# Designing a nanobody against ribonuclease VapC

The target is the bacterial ribonuclease VapC.

Target sequence: MILVDSSVWIDYFRSADTPQVALLDSLFGRSPIAVGDLIAAEVLQGIRDDREYKLVKKTLEAFDHIDLAGYALAVRASENYRALRAKGVTIRKTIDTLIATRCIEDDLTLLHADRDFHPFTEYLGLKVAYSET

Starting nanobody, numbered sequentially rather than by an antibody scheme: QVQLQESGGGLVQAGGSLRLSCAASGRTSGITLVAWFRQTPGKEREFVAAIFWRNGYTLYADSVKGRLTISRGNAKNTVSLQMNVLKPDDTAVYYCAALALGDDKSFAYWGQGTQVTVSS

The predicted pose of the binder on its target:
Amino acid sequence: MILVDSSVWIDYFRSADTPQVALLDSLFGRSPIAVGDLIAAEVLQGIRDDREYKLVKKTLEAFDHIDLAGYALAVRASENYRALRAKGVTIRKTIDTLIATRCIEDDLTLLHADRDFHPFTEYLGLKVAYSET
Amino acid sequence: QVQLQESGGGLVQAGGSLRLSCAASGRTSGITLVAWFRQTPGKEREFVAAIFWRNGYTLYADSVKGRLTISRGNAKNTVSLQMNVLKPDDTAVYYCAALALGDDKSFAYWGQGTQVTVSS
């Protein structure tokens, strides 16, 4: 199962020409695609037009959903944050820690376009989707 | 900058079939997905189906799965909704919608709708 980060969803709906968008395109119908609850919040809160909001909201609702919110995951995410800090790495956004921790614990693969995930792959075993070029 | 025109609506008996079409014109190169919605009086528009433009992947509402089929149409920049085994509950105005890139940002474009009426 592939969890797709908000940056890739946003770029996809904007038809951006990125390797991550091309990879997401190739995964439809081949692998289960999931939308995280907090990821959906990030995507949808950025939409100002009501007509666009409704279309994107309903499109995301049709994918598999994964919970990124919750007290137990938050505690595990804080432990991962602290572990990276001990390696000299400070993660800027709490949501990135939650996303990475859910993926590590549930053995999910993350599709992202955000260098802030690199330390989770390097030190904590986060699996990432990779484009074969 | 995308214009959408629905066609193919009408009156049909329960158990019958209709094929709706949505023709897109204007700046169509930036279309990301096309979707069908439907609306009955007094209710919000309900998602029916979507097709992703680049890869043809389709999504369906549970209420229509197995009876309605979204696909690329025969003509360029068209999308079809094949509607089989129609029920009176399928009576609605059907709207085509597209998510498309404009100059710097995405826009949603909506057609004017086509009426489908299913009689018992």

Every structure and binding change here is computed from a model of the interface, not measured.

## 1. L33→N, Y57→K, L59→D

Binder L33 rests against target F13 and L55, binder Y57 against target F28 and G29, and binder L59 against target A62 and F63. What happens with L33→N, Y57→K and L59→D together?

Predicted affinity decreases sharply, and the nanobody cannot be placed reliably. Polar and charged groups probably suit these greasy surfaces poorly, though no single edit can be blamed.

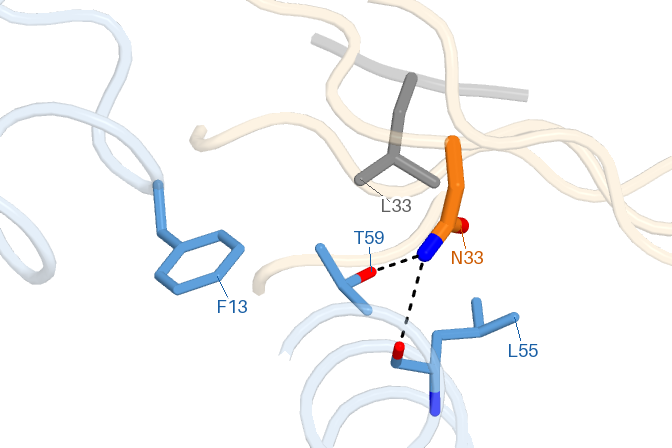
L33→N beside target F13, L55 and T59, with the old side chain gray, the new one orange and target residues blue. Dashes in these pictures mark polar contacts in a single prediction; some don't hold up in repeat predictions, and the text doesn't count them.

## 2. L33→T

Can the single edit L33→T preserve this CDR1 residue's fit against target F13 and L55?

The design ranks far worse than the start, with an uncertain binding position. Threonine is shorter and more polar, so it likely covers this patch less well.

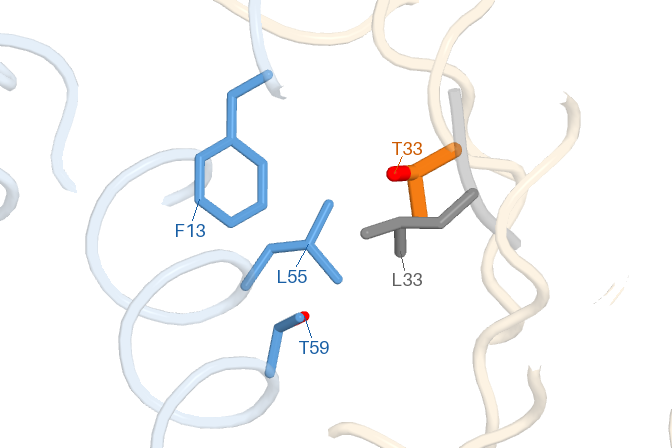
L33→T beside target F13, L55 and T59.

## 3. Y57→S

In CDR2, Y57 lies against target F28 and G29. What does Y57→S do, keeping a hydroxyl without the ring?

It is expected to reduce affinity greatly, and no dependable complex emerges. This suggests that tyrosine's ring supplies the useful contact.

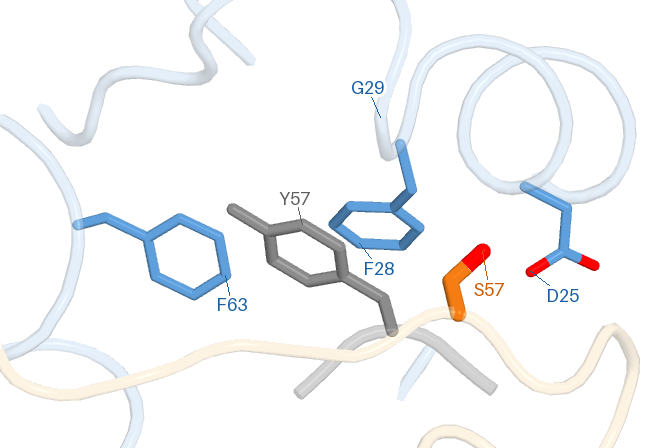
Y57→S near target F28, G29 and F63.

## 4. T32→I

T32 in CDR1 touches target Y12 and F13 and hydrogen-bonds to target S15. How does T32→I fare?

It ranks better and becomes the running best. I32 gives up the hydrogen bond but packs against all three residues. Beside two aromatic rings, extra hydrocarbon seems to be worth more than a hydroxyl.

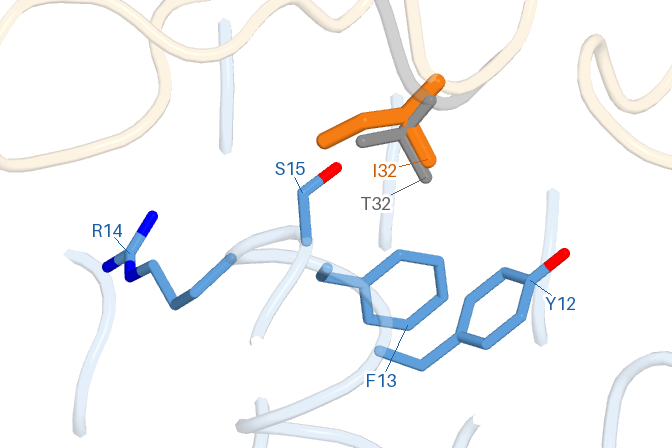
T32→I beside target Y12, F13, R14 and S15.

## 5. A98→W, L99→W, L101→Q

In CDR3, A98 grazes target L55, L99 meets target F13 and E52, and L101 brushes target R14 and S15. What follows from A98→W, L99→W and L101→Q?

The combination is computed to be very unfavorable. W99 adds contacts with target L55 and V56 and a hydrogen bond to the target F13 backbone. W98 finds no lasting partner, Q101 stays marginal, and binder N55 and A97 lose packing against target D25 and L55, respectively. Two tryptophans may distort the loop, but the contacts do not settle the cause.

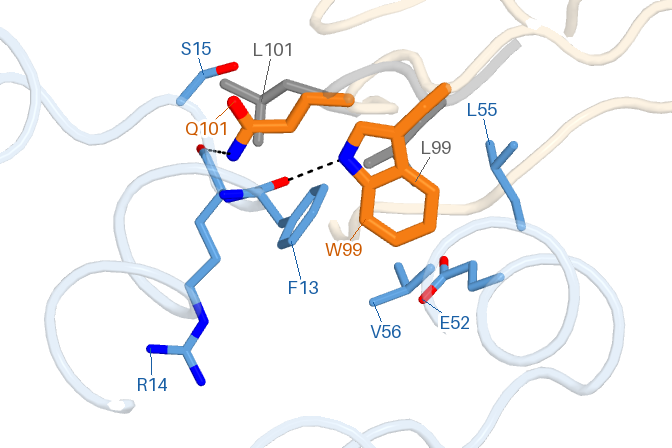
L99→W and L101→Q near target F13, R14, S15, E52, L55 and V56.

## 6. Y57→L, L101→R, S106→Y

Binder Y57 covers target F28 and G29, binder L101 skims target R14 and S15, and binder S106 hydrogen-bonds to the target F13 backbone. Where do Y57→L, L101→R and S106→Y lead?

The design ranks far below the running best and has no trustworthy pose. Losing the ring at 57 or the small hydrogen-bonding serine at 106 could each contribute.

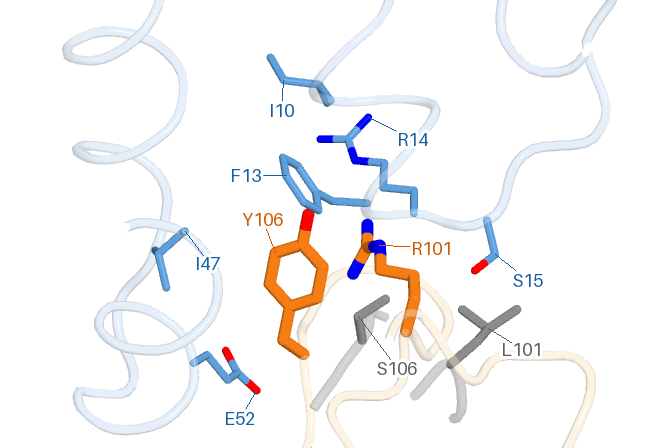
S106→Y and L101→R near target F13, R14, S15 and E52.

## 7. T58→G

T58 in CDR2 has no consistent contact with the target. What should we expect of T58→G?

Predicted affinity increases, and the edit joins T32→I in the running best. G58 has no steady partner either, so contacts do not explain the gain. Perhaps a more flexible backbone helps its neighbors settle.

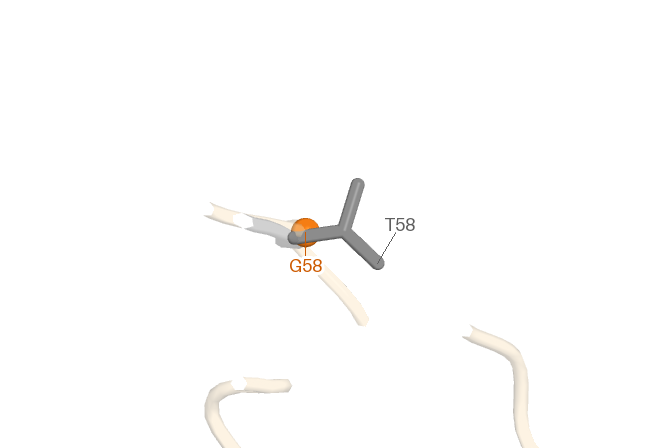
T58→G, with no target residue close enough to draw.

## 8. I32→L

Binder I32 sits against target Y12, F13 and S15. How does its isomer compare, in I32→L?

The edit is expected to hurt badly. L32 loses target Y12 and binder L33 loses target F13, although binder F52 gains target T59 and binder S106 gains a hydrogen bond to target E52. Branching next to the backbone, which isoleucine and threonine share, may be what fits here.

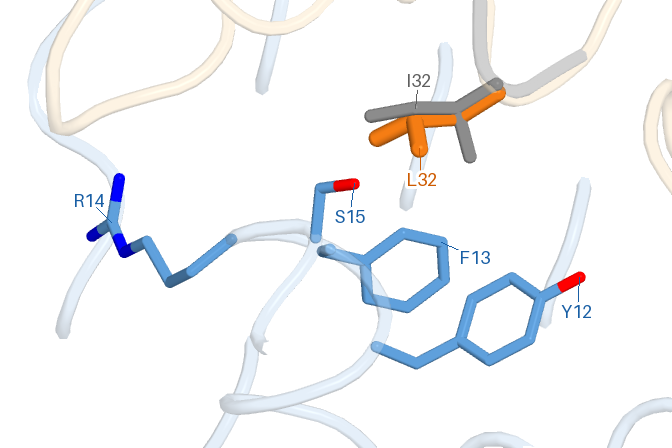
I32→L beside target Y12, F13, R14 and S15.

## 9. F52→G

F52 in CDR2 nestles among target Y12, F28 and F63. What is the effect of F52→G?

Predicted affinity falls steeply, and the binding arrangement becomes uncertain. Removing the side chain probably leaves a hole in this aromatic cluster.

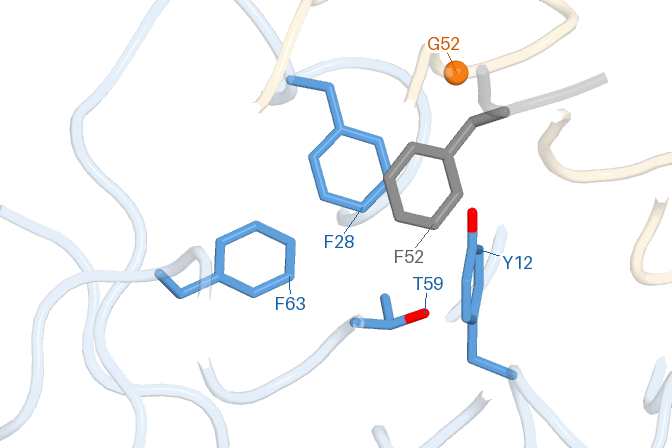
F52→G among target Y12, F28, T59 and F63.

## 10. Y57→D

What if Y57→D puts a carboxylate where the binder's ring meets target F28 and G29?

This design ranks far worse, with no convincing placement on the target. A short, charged side chain is presumably a poor partner for phenylalanine.

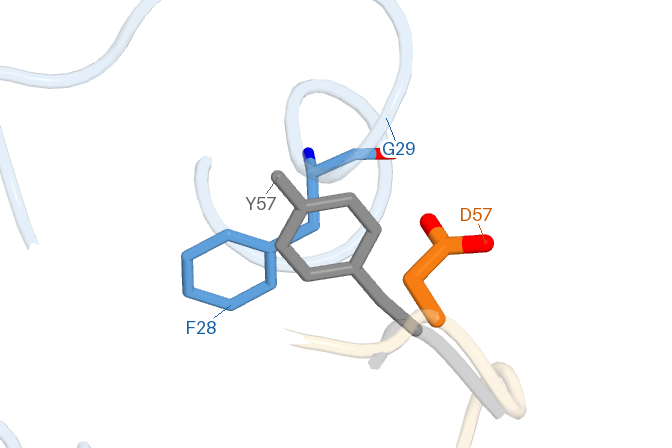
Y57→D beside target F28 and G29.

## 11. F52→L, R54→K, L101→R

Binder F52 touches target Y12, F28 and F63, binder R54 forms a salt bridge with target D25, and binder L101 now contacts target S15. How do F52→L, R54→K and L101→R compare?

Together they are expected to reduce affinity. L52 misses target F63, K54 touches target D25 without the salt bridge, and R101 keeps target S15. The losses plausibly outweigh new contacts from binder I32 and L33 to target R14 and T59, respectively.

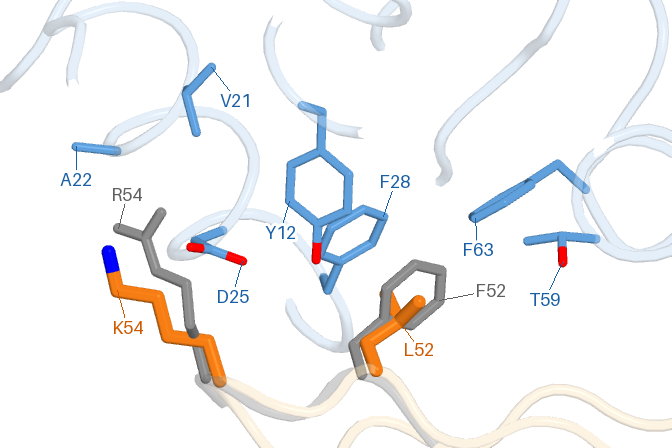
F52→L and R54→K near target Y12, D25, F28 and F63.

## 12. N55→S, L101→R, A108→V

Binder N55 hydrogen-bonds to the side chain and backbone of target D25 and touches target F28. In CDR3, L101 meets target S15, and A108 meets target R51 and E52. What comes of N55→S, L101→R and A108→V?

The set is computed to be favorable, and all three enter the running best. S55 keeps only target F28, while R101 packs against target R14 and S15 and hydrogen-bonds to the R14 backbone. V108 extends its reach to target L55.

Elsewhere, binder L33 and F52 gain target T59, while binder L33, F37 and F47 lose target F13, K58 and A62, respectively. Better CDR3 contact may outweigh the losses, but no edit can be credited alone.

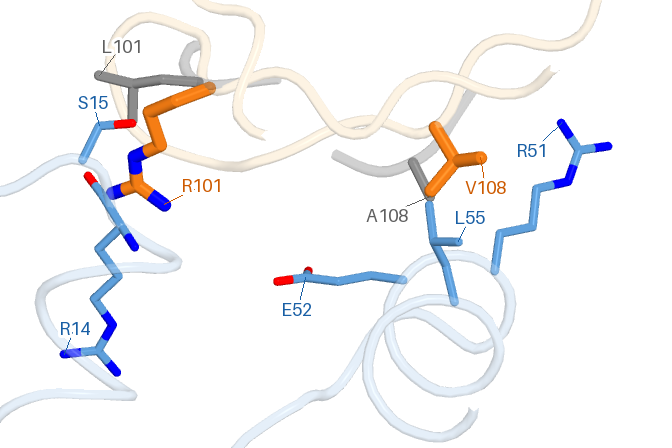
A108→V and L101→R near target R14, S15, R51, E52 and L55.

## 13. Y57→D

Binder Y57 still lies on target F28 and G29. How does Y57→D behave in the updated running best?

Again, predicted affinity decreases greatly. D57 touches target F28 but loses G29, while binder L99 gains target L55. Contact with phenylalanine apparently counts for little when the partner is small and charged.

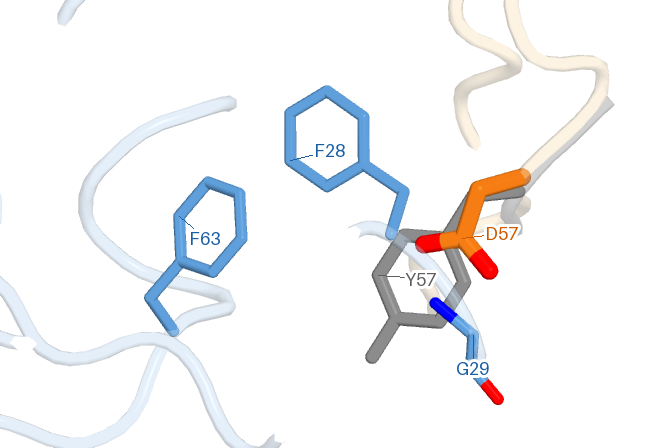
Y57→D beside target F28, G29 and F63.

## 14. G30→R

G30 in CDR1 only just reaches target S15. What does a long, positive side chain do there, in G30→R?

Predicted affinity is essentially unchanged, and the edit is not kept. R30 makes no persistent target contact and probably faces solvent.

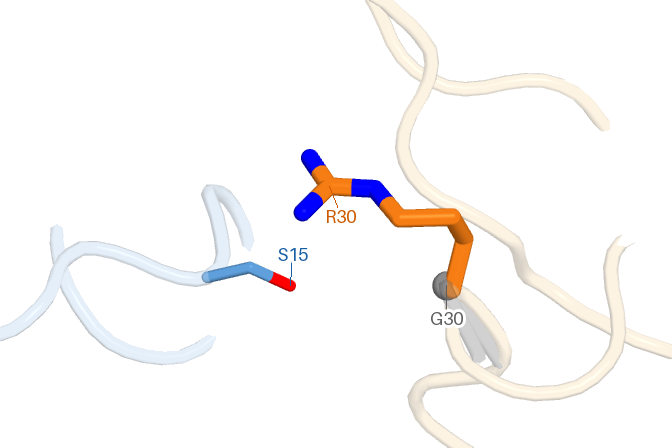
G30→R near target S15.

## 15. A35→W

Binder A35 lightly touches target L55. What happens when A35→W adds bulk?

The design ranks worse. W35 packs against target L55 and hydrogen-bonds to target T59, but binder L33 trades target L55 for F13, which binder L99 loses. The large ring seems to displace its neighbors.

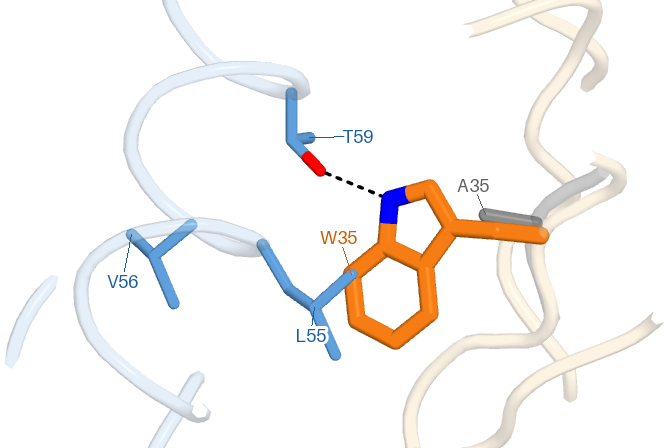
A35→W beside target L55, V56 and T59.

## 16. F52→R, A98→G, V108→A

Binder F52 contacts target Y12, F28, T59 and F63. In CDR3, A98 grazes target L55, and V108 meets target R51, E52 and L55. What about F52→R, A98→G and V108→A?

They are computed to be strongly unfavorable, leaving the pose unresolved. A charge in the aromatic cluster is a plausible cause, though trimming CDR3 may also matter.

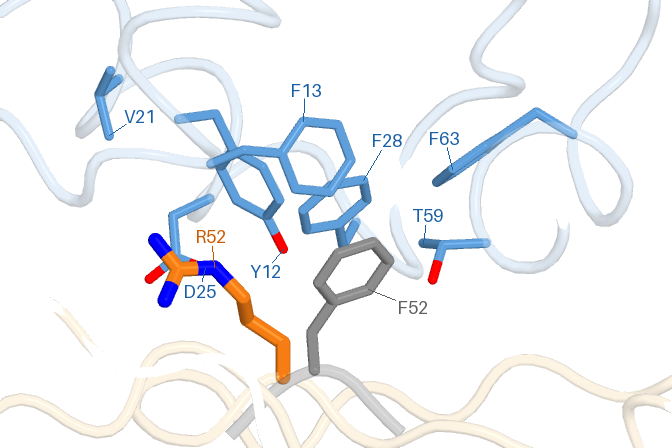
F52→R among target Y12, F28, T59 and F63.

## 17. L33→Q, L59→I, L99→F

Binder L33 touches target L55 and T59, binder L59 touches target A62 and F63, and binder L99 touches target F13. How do L33→Q, L59→I and L99→F fare?

They are expected to reduce affinity substantially. Q33 keeps target L55 and hydrogen-bonds to target T59, and F99 adds target E52, L55 and V56. However, I59 loses target F63, and binder R101 loses both target S15 and its hydrogen bond to target R14. The added contacts likely fail to repay these losses and the cost of partly burying an amide.

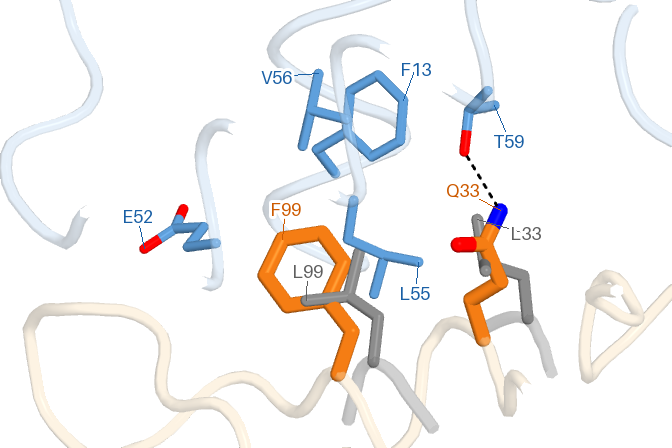
L99→F and L33→Q near target F13, E52, L55, V56 and T59.

## What this target wants

The overall best carries T32→I, N55→S, T58→G, L101→R and A108→V. It ranks far better than the start, and its interface is predicted with confidence.

Final sequence: QVQLQESGGGLVQAGGSLRLSCAASGRTSGIILVAWFRQTPGKEREFVAAIFWRSGYGLYADSVKGRLTISRGNAKNTVSLQMNVLKPDDTAVYYCAALARGDDKSFVYWGQGTQVTVSS

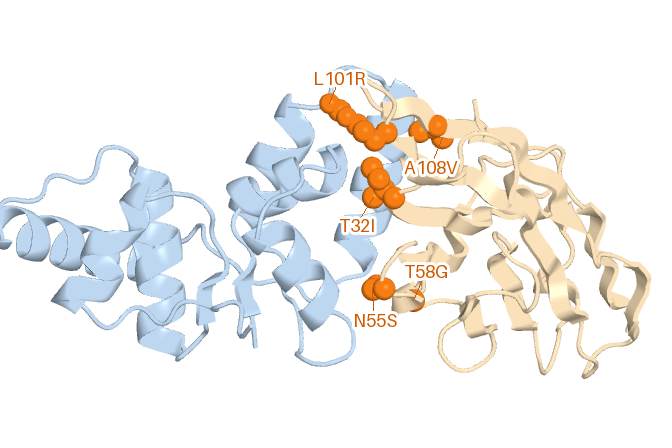
The final complex, with the target pale blue, the binder pale orange and side chains that differ from the start as orange spheres.

The predictions favor aromatic rings at binder positions 52 and 57, both against target F28, with F52 also reaching target Y12 and F63. They favor aliphatic side chains of particular shapes in CDR1: I32 against target Y12 and F13, and L33 against target L55 and T59. Glycine at binder position 58 is preferred despite having no steady contact.

Support is less direct for residues edited only in groups. The best design keeps binder L59 and L99 on hydrophobic patches, R54 beside target D25, and S55 on target F28. Its V108 reaches target L55, while its R101 and S106 hydrogen-bond to the target backbone. The unedited framework residues F37 and F47 meet target L55 and K58.

The predictions argue against small or charged replacements for the CDR2 rings, polar residues at binder position 33, leucine at 32 and tryptophan at 35. They favor well-fitted hydrophobic packing over extra bulk that disturbs neighboring contacts.